The binder covers a patch near the N-terminus of a YbaK/EbsC family protein from Candidatus Faecousia sp., made up of a helix, a short loop and the strand that follows. All structures are models, and every binding outcome is predicted from them rather than measured.

Target sequence: MNEAEILDYLTTHGIDYEYQCHPAVLTMDEAERLALPHPECEARNLFVRESRTHRYFLLTAHARVDLKAFSRQQGLRSLSFASADELREILWLETGAVTPLALLNAPDVTLYLDEALLGSRIAVHPNTNTATVWLQTADLVSLLRTQCVPVVAVPFPCLA

Starting binder: LELEIKDPNLKPIMFDVTKKKSGRVTVTVYLRDEEGEIHPQELSRRMTARELREYLAQIRRRMQ

The predicted pose of the binder on its target:
């Protein structure tokens, strides 16, 4: 799905959202410099691979994640960041555009969602790092689950 | 629903959208003139998903 298809998908499913185009954003520091709206809605998205099983997960968290603590908590083997090639091949995304919205076309990837993000809006890329969408985190979860994407909402062990 | 730009020399460079469950949509198109000044142009009304898709497609075509 491209950016336009994502917006059409959200609209067709009756989702409330805000959308804005902007220069490419690769880091959260770049997002702050652009003064994007709703900075309290920012989240971190990590595309990771479990050792030995070759399972892929997307982690969406309110802060930096302690991956070792997370893997122990969830009974997973060691997690490492997926490569840029894996991001392109599995999610069809470039570096800096990691987003849970990409899972609409990759339902084999489980989303682990930080419970701290529930009850508020979340800022996510619409499969491009040149735009941002803001929507209710609960609406995002419901949308993904309707498309058979596994979503596991748990507390995240985040770093200071 | 047609994108109306009063001055044909104005070029769309970006847009934003606010979409409500009621079907109310606000689209703001940011138009750049020959001097580099930015002129926002807003449309706010109820739109179906088809109307919004077609309106945004018109904006995107002019953004190149």
């Amino acid at each position: 799905m491209n950016e336009a298809e994502i917006l059409d998908y959200l609209t067709t499913h009756g989702i409330d959202y805000e959308y804005q185009c902007h220069p490419a954003v690769l880091t959260m520091d770049e997002a702050e410099r652009l003064a994007l709206p709703h900075p309290e809605c920012e989240a971190r998205n990590l595309f990771v691979r479990e050792s030995r099983t070759h399972r892929y997960f997307l982690l969406t968290a309110h802060a930096r994640v302690d991956l070792k603590a997370f893997s122990r908590q969830q009974g997973l083997r060691s997690l490492s960041f997926a490569s840029a090639d894996e991001l392109r091949e599995i999610l069809w995304l470039e570096t800096g555009a990691v987003t849970p919205l990409a899972l609409l076309n990759a339902p084999d990837v489980t989303l682990y969602l930080d419970e701290a993000l529930l009850g508020s809006r979340i800022a996510v890329h619409p499969n491009t790092n040149t735009a941002t969408v803001w929507l209710q985190t609960a609406d995002l979860v419901s949308l993904l689950r309707t498309q058979c994407v596994p979503v596991v909402a748990v507390p995240f062990p985040c770093l200071a | 629903l047609e994108l109306e730009i009063k001055d044909p020399n104005l070029k769309p460079i970006m847009f934003d959208v606010t979409k409500k469950k009621s079907g109310r949509v606000t689209v703001t198109v940011y138009l750049r003139d020959e001097e580099g000044e930015i002129h926002p142009q807003e449309l706010s009304r109820r739109m179906t998903a088809r109307e919004l898709r077609e309106y945004l497609a018109q904006i995107r075509r002019r953004m190149q």

The binder's first strand pairs with target strand Y17–C21, while its helix meets target D8 and T11. Each variant is built on and compared with the template, the best design so far. Swaps always refer to the binder.

M14F/K19M, both in the strand, is predicted to be neutral. F14 packs against target C21 and P23, where methionine only grazed C21. M19 still lies against target T11 and Y17 but lacks lysine's hydrogen bond to the target I15 backbone. Gain and loss may cancel, and the template stays.

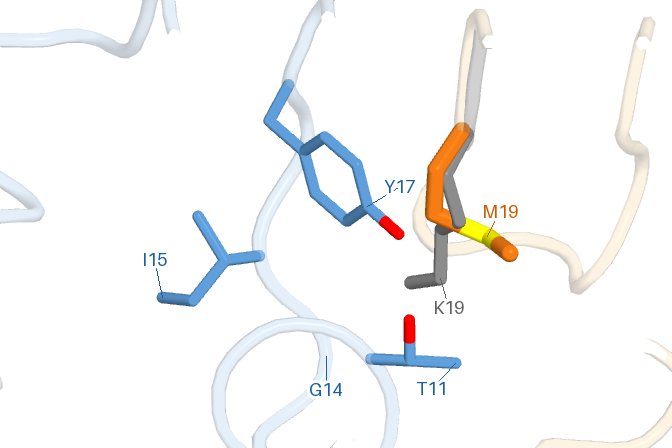
K19M beside target T11, G14, I15 and Y17, with the old side chain gray, the new one orange and target residues blue. Each close-up shows one of several predicted models, with close polar atoms joined by dashes; the text goes by what most predictions agree on, which may be fewer bonds.

F15Y/L56R comes out ahead in the prediction and becomes the template. On the strand, tyrosine keeps the packing on target Y19 and C21, adds a hydrogen bond to Y19 and pairs with the C21 backbone. On the helix, leucine hardly reached target L7, whereas R56 rests on it and forms a salt bridge with target E3. Either swap could account for the gain.

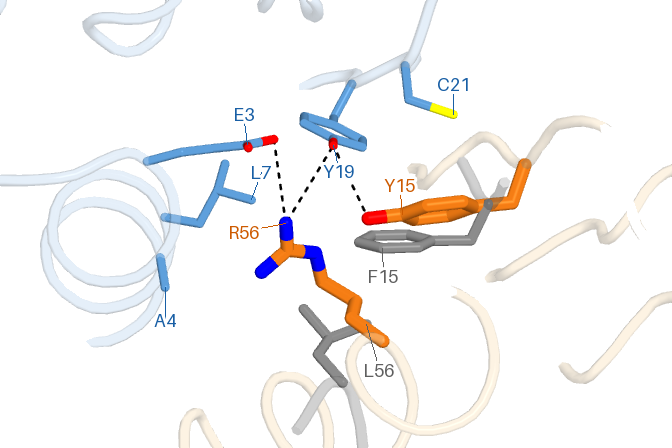
F15Y and L56R with target E3, A4, L7, Y19 and C21.

With D16E/M63A, predicted affinity decreases sharply. The longer E16 adds a hydrogen bond to target Q20, while A63 gives up a faint helix contact with target C21. These small changes do not explain the drop, and the template is unchanged.

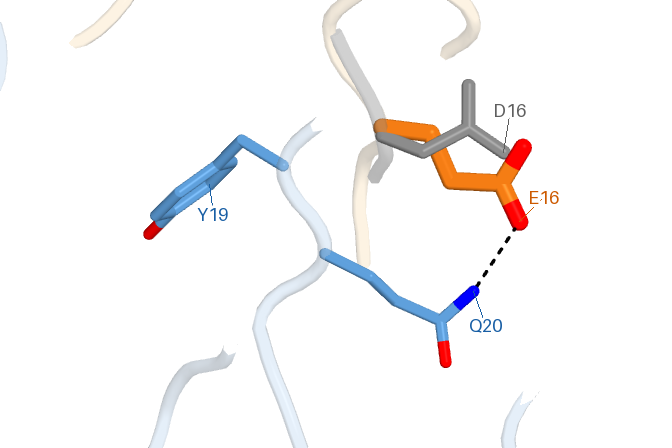
D16E near target Y19 and Q20.

M14V/R53K leaves predicted affinity about level and is not kept. V14 holds on to target Q20 and trades C21 for H22. K53 only brushes target D8, with which arginine formed a salt bridge, and binder Y15 loses its side-chain contacts. A new hydrogen bond from binder D16 to target Q20 may partly compensate.

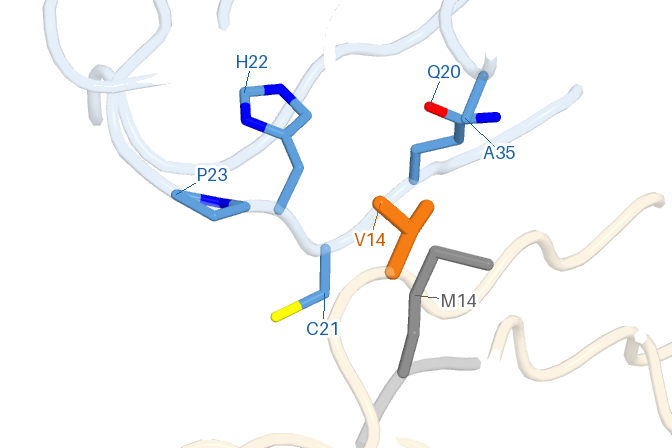
M14V with target Q20, C21, H22, P23 and A35.

D16T/R53E is predicted to be strongly deleterious and is dropped. T16 packs on target Q20 as aspartate did. E53 loses the salt bridge to target D8 and only skims target A4, plausibly because the two acids repel. Hydrogen bonds from binder K19 to the target I15 backbone and from binder R60 to target Y19 also disappear.

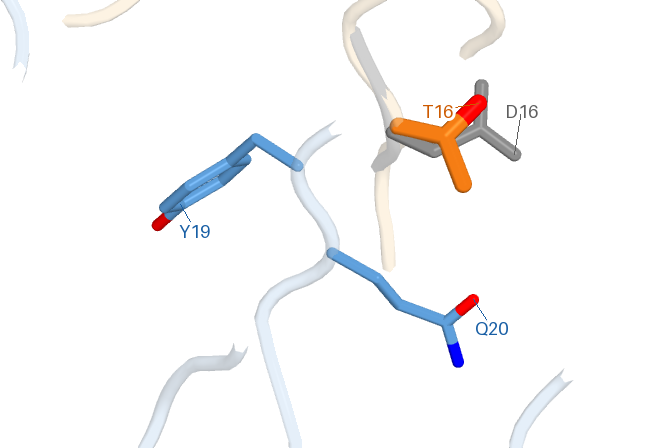
D16T beside target Y19 and Q20.

K19Q/R53E also falls far behind in the prediction, leaving the template in place. The complex cannot be modeled reliably, so the fate of K19's contacts with target T11, I15 and Y17 is unknown. The recurring acid near target D8 is a suspect, though it is not tested alone.

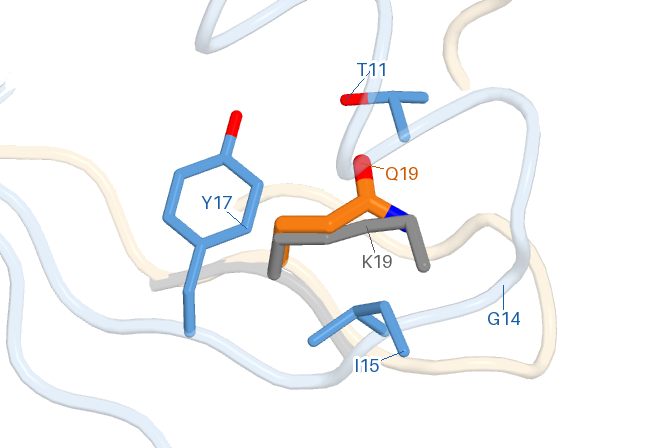
K19Q with target T11, G14, I15 and Y17.

For Y15I/R60K, predicted affinity decreases steeply, and the pair is discarded. I15 keeps its contacts with target C21 but no longer reaches target Y19. On the helix, K60 preserves the salt bridge to target E3 but lacks arginine's hydrogen bond to target Y19. Releasing that tyrosine at both positions may be the cost.

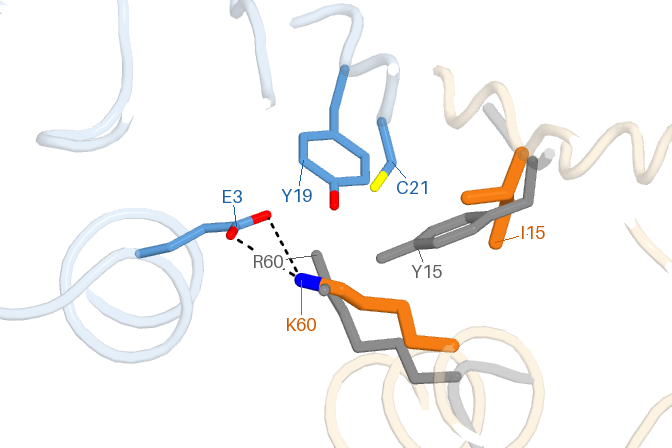
Y15I and R60K with target E3, Y19 and C21.

The strand swaps M14S/K20N are predicted to be highly deleterious and are not adopted. In the template, M14 covers target Q20 and C21, and K20 only just meets target D16. Serine offers much less packing surface, but the variant's placement is too uncertain to confirm a cause.

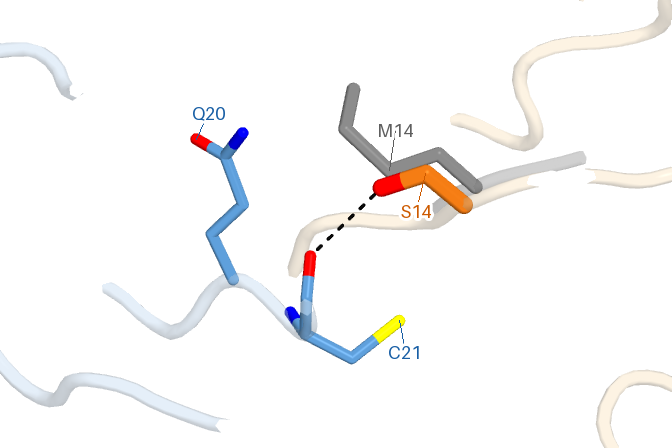
M14S near target Q20 and C21.

V17P/L52I comes out far behind in the prediction and is set aside. It has no dependable pose, but proline lacks an amide hydrogen and probably disrupts the backbone pairing of binder V17 with target Y19. L52, on the helix, had only marginal contact with target T11 and Y17.

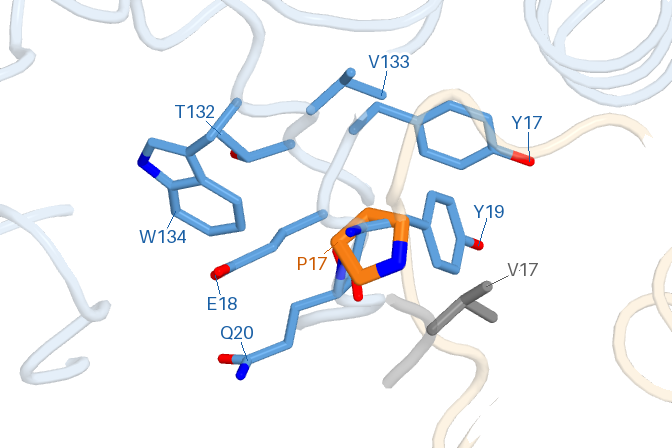
V17P laid onto the template's pose, with target Y17, E18, Y19, Q20 and T132–W134.

Y15A/A49I brings a large decrease in predicted affinity, so the template stands. A15 retains the backbone bond to target C21 but none of the ring's packing or its hydrogen bond to target Y19. I49 sits on target T11 just as alanine did, which makes the missing ring the likelier cause.

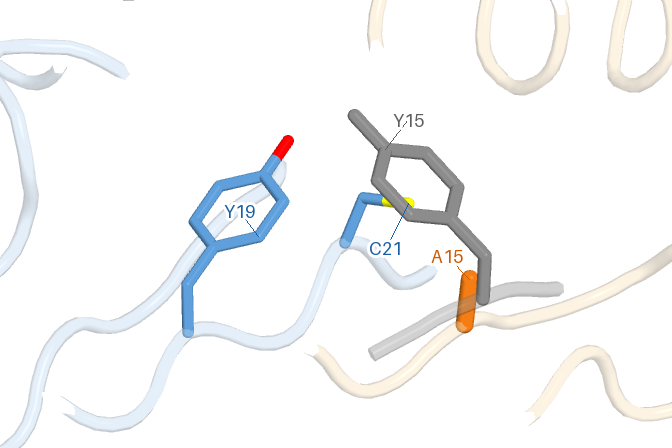
Y15A beside target Y19 and C21.

V17N/T18K is predicted to be very deleterious and is not carried forward. N17 still pairs with and packs on target Y19, and K18 lies against target E18 as threonine did, without forming a salt bridge. Binder R56 loses its bridge to target E3. Both swaps remove β-branched residues, which favor strands, but the contacts alone explain little.

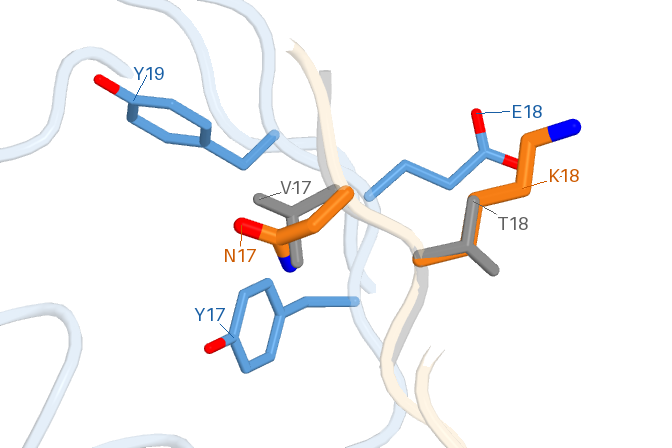
V17N and T18K along target Y17, E18 and Y19.

With V17F/M63E, the design lands far behind in the prediction, and the template remains. F17 reaches target Y17 as well as Y19, and E63 packs on target C21. However, binder Y15 loses both its packing and its hydrogen bond to target Y19, perhaps crowded out by the new ring.

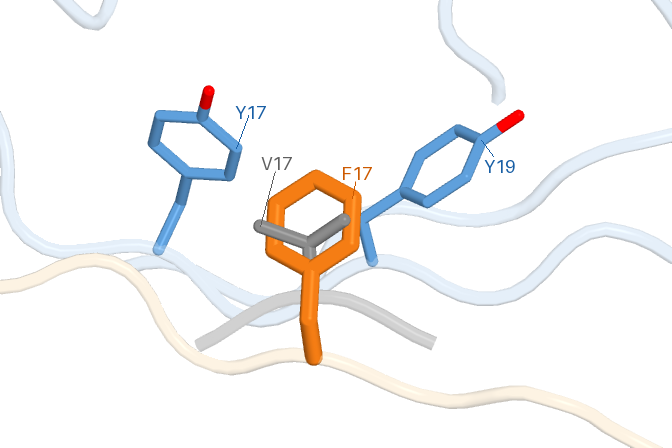
V17F with target Y17 and Y19.

D16N/R53S is predicted to be strongly beneficial and becomes the template. Where aspartate only packed on target Q20, N16 hydrogen-bonds to target E18, Q20 and the Y19 backbone. An uncharged amide can donate hydrogen bonds, and probably suits the acidic E18 better. S53 replaces the salt bridge to target D8 with a hydrogen bond, and binder R56 switches its bridge from target E3 to D8. The two contributions cannot be separated.

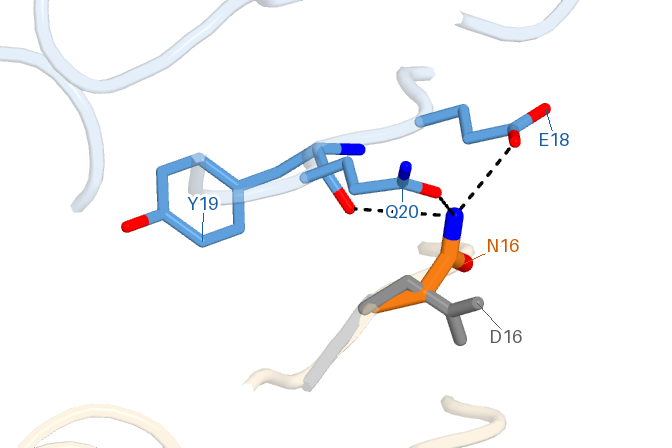
D16N with target E18, Y19 and Q20.

Predicted affinity decreases greatly with Y15L/K21H, which is dropped. L15 packs on target Y19 and C21 but has no hydroxyl to bond with Y19. Binder R60 loses its bond to that tyrosine too, and binder R56 returns from target D8 to E3. In the loop, H21 adds packing on target G14 and a hydrogen bond to target D16, apparently too little to compensate.

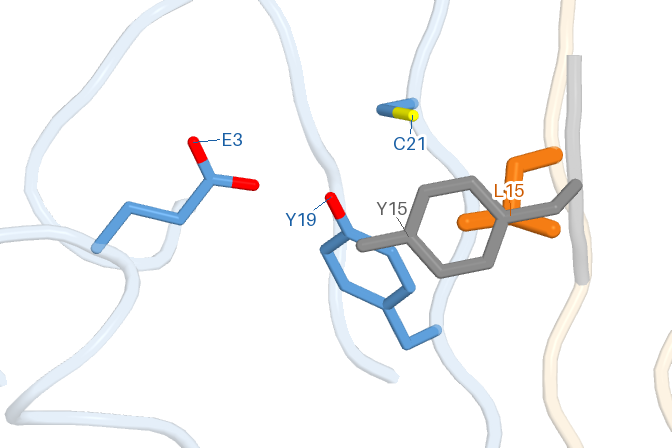
Y15L near target E3, Y19 and C21.

The helix pair S53L/M63G is predicted to be severely deleterious and is not retained. L53 puts a nonpolar group against target D8 in place of a hydrogen bond. G63 stays marginally in touch with target C21, though glycine may loosen the helix end. Binder Y15 also loses its hold on target Y19.

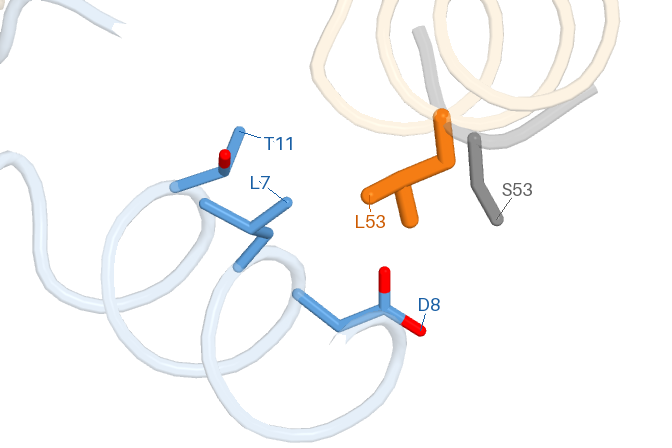
S53L with target L7, D8 and T11.

Predicted affinity increases with M14F/K19H, making it the template. F14 covers target Q20 and C21 as methionine did. H19 keeps lysine's contacts with target T11 and Y17, adds packing on target G14 and restores the hydrogen bond to the target I15 backbone, which the previous template lacked. M14F was neutral alongside K19M, which hints at histidine as the source, although the background differs.

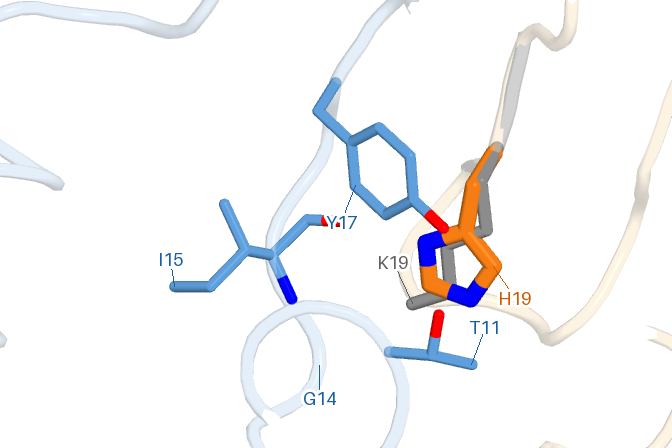
K19H beside target T11, G14, I15 and Y17.

Y15Q/T18L comes out a long way behind in the prediction and is not kept. Q15 packs on target Y19 and C21 without tyrosine's hydrogen bond to Y19, and binder R60 turns from that residue toward target T130. L18 rests on target E18 more firmly than threonine did, but this seemingly cannot offset the losses.

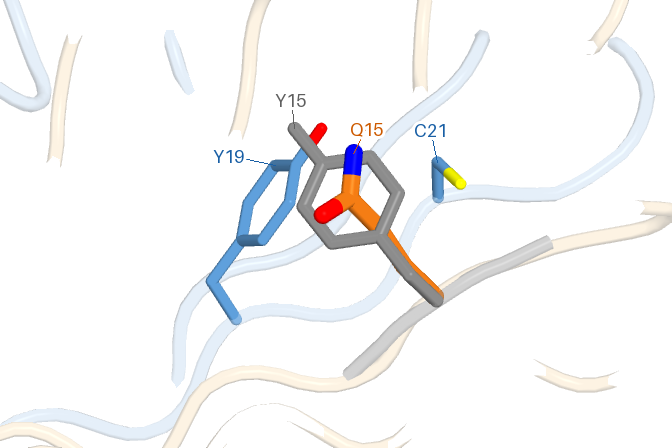
Y15Q with target Y19 and C21.

The best design overall carries M14F/F15Y/D16N/K19H/R53S/L56R. It is far ahead of the start in the prediction, and its interface is modeled with confidence.

Final binder: LELEIKDPNLKPIFYNVTHKKSGRVTVTVYLRDEEGEIHPQELSRRMTARELSEYRAQIRRRMQ

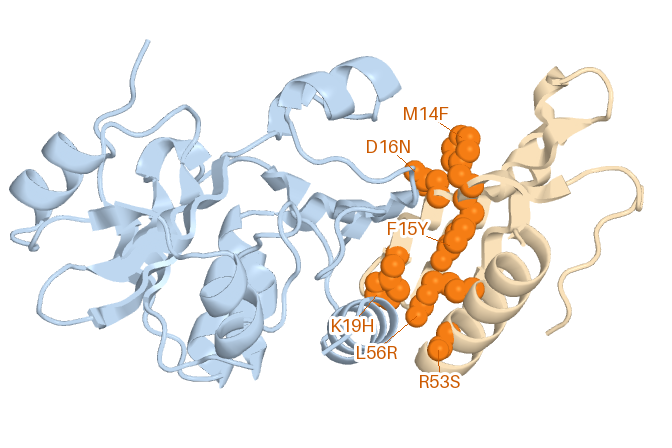
The final complex, with the target pale blue, the binder pale orange and side chains that differ from the start as orange spheres.

The predictions favor a binder strand paired with the target backbone from D16 to C21. Binder position 15 does best with tyrosine, which offers both a ring and a hydroxyl to target Y19. Position 16 favors a neutral amide near target E18 and Q20, position 17 a compact valine, and position 19 a histidine that packs on target T11 and bonds to the I15 backbone. Position 14 accepts several hydrophobic side chains.

On the binder helix, the predictions favor a small hydrogen-bonding residue at 53 and arginines at 56 and 60, facing the acidic target D8 and E3. They disfavor an acid or leucine at 53, proline, asparagine or phenylalanine at 17, and nonaromatic residues at 15. Variants replacing binder T18 or M63 also fare poorly. Because every swap is tested with a partner, each of these preferences is an inference.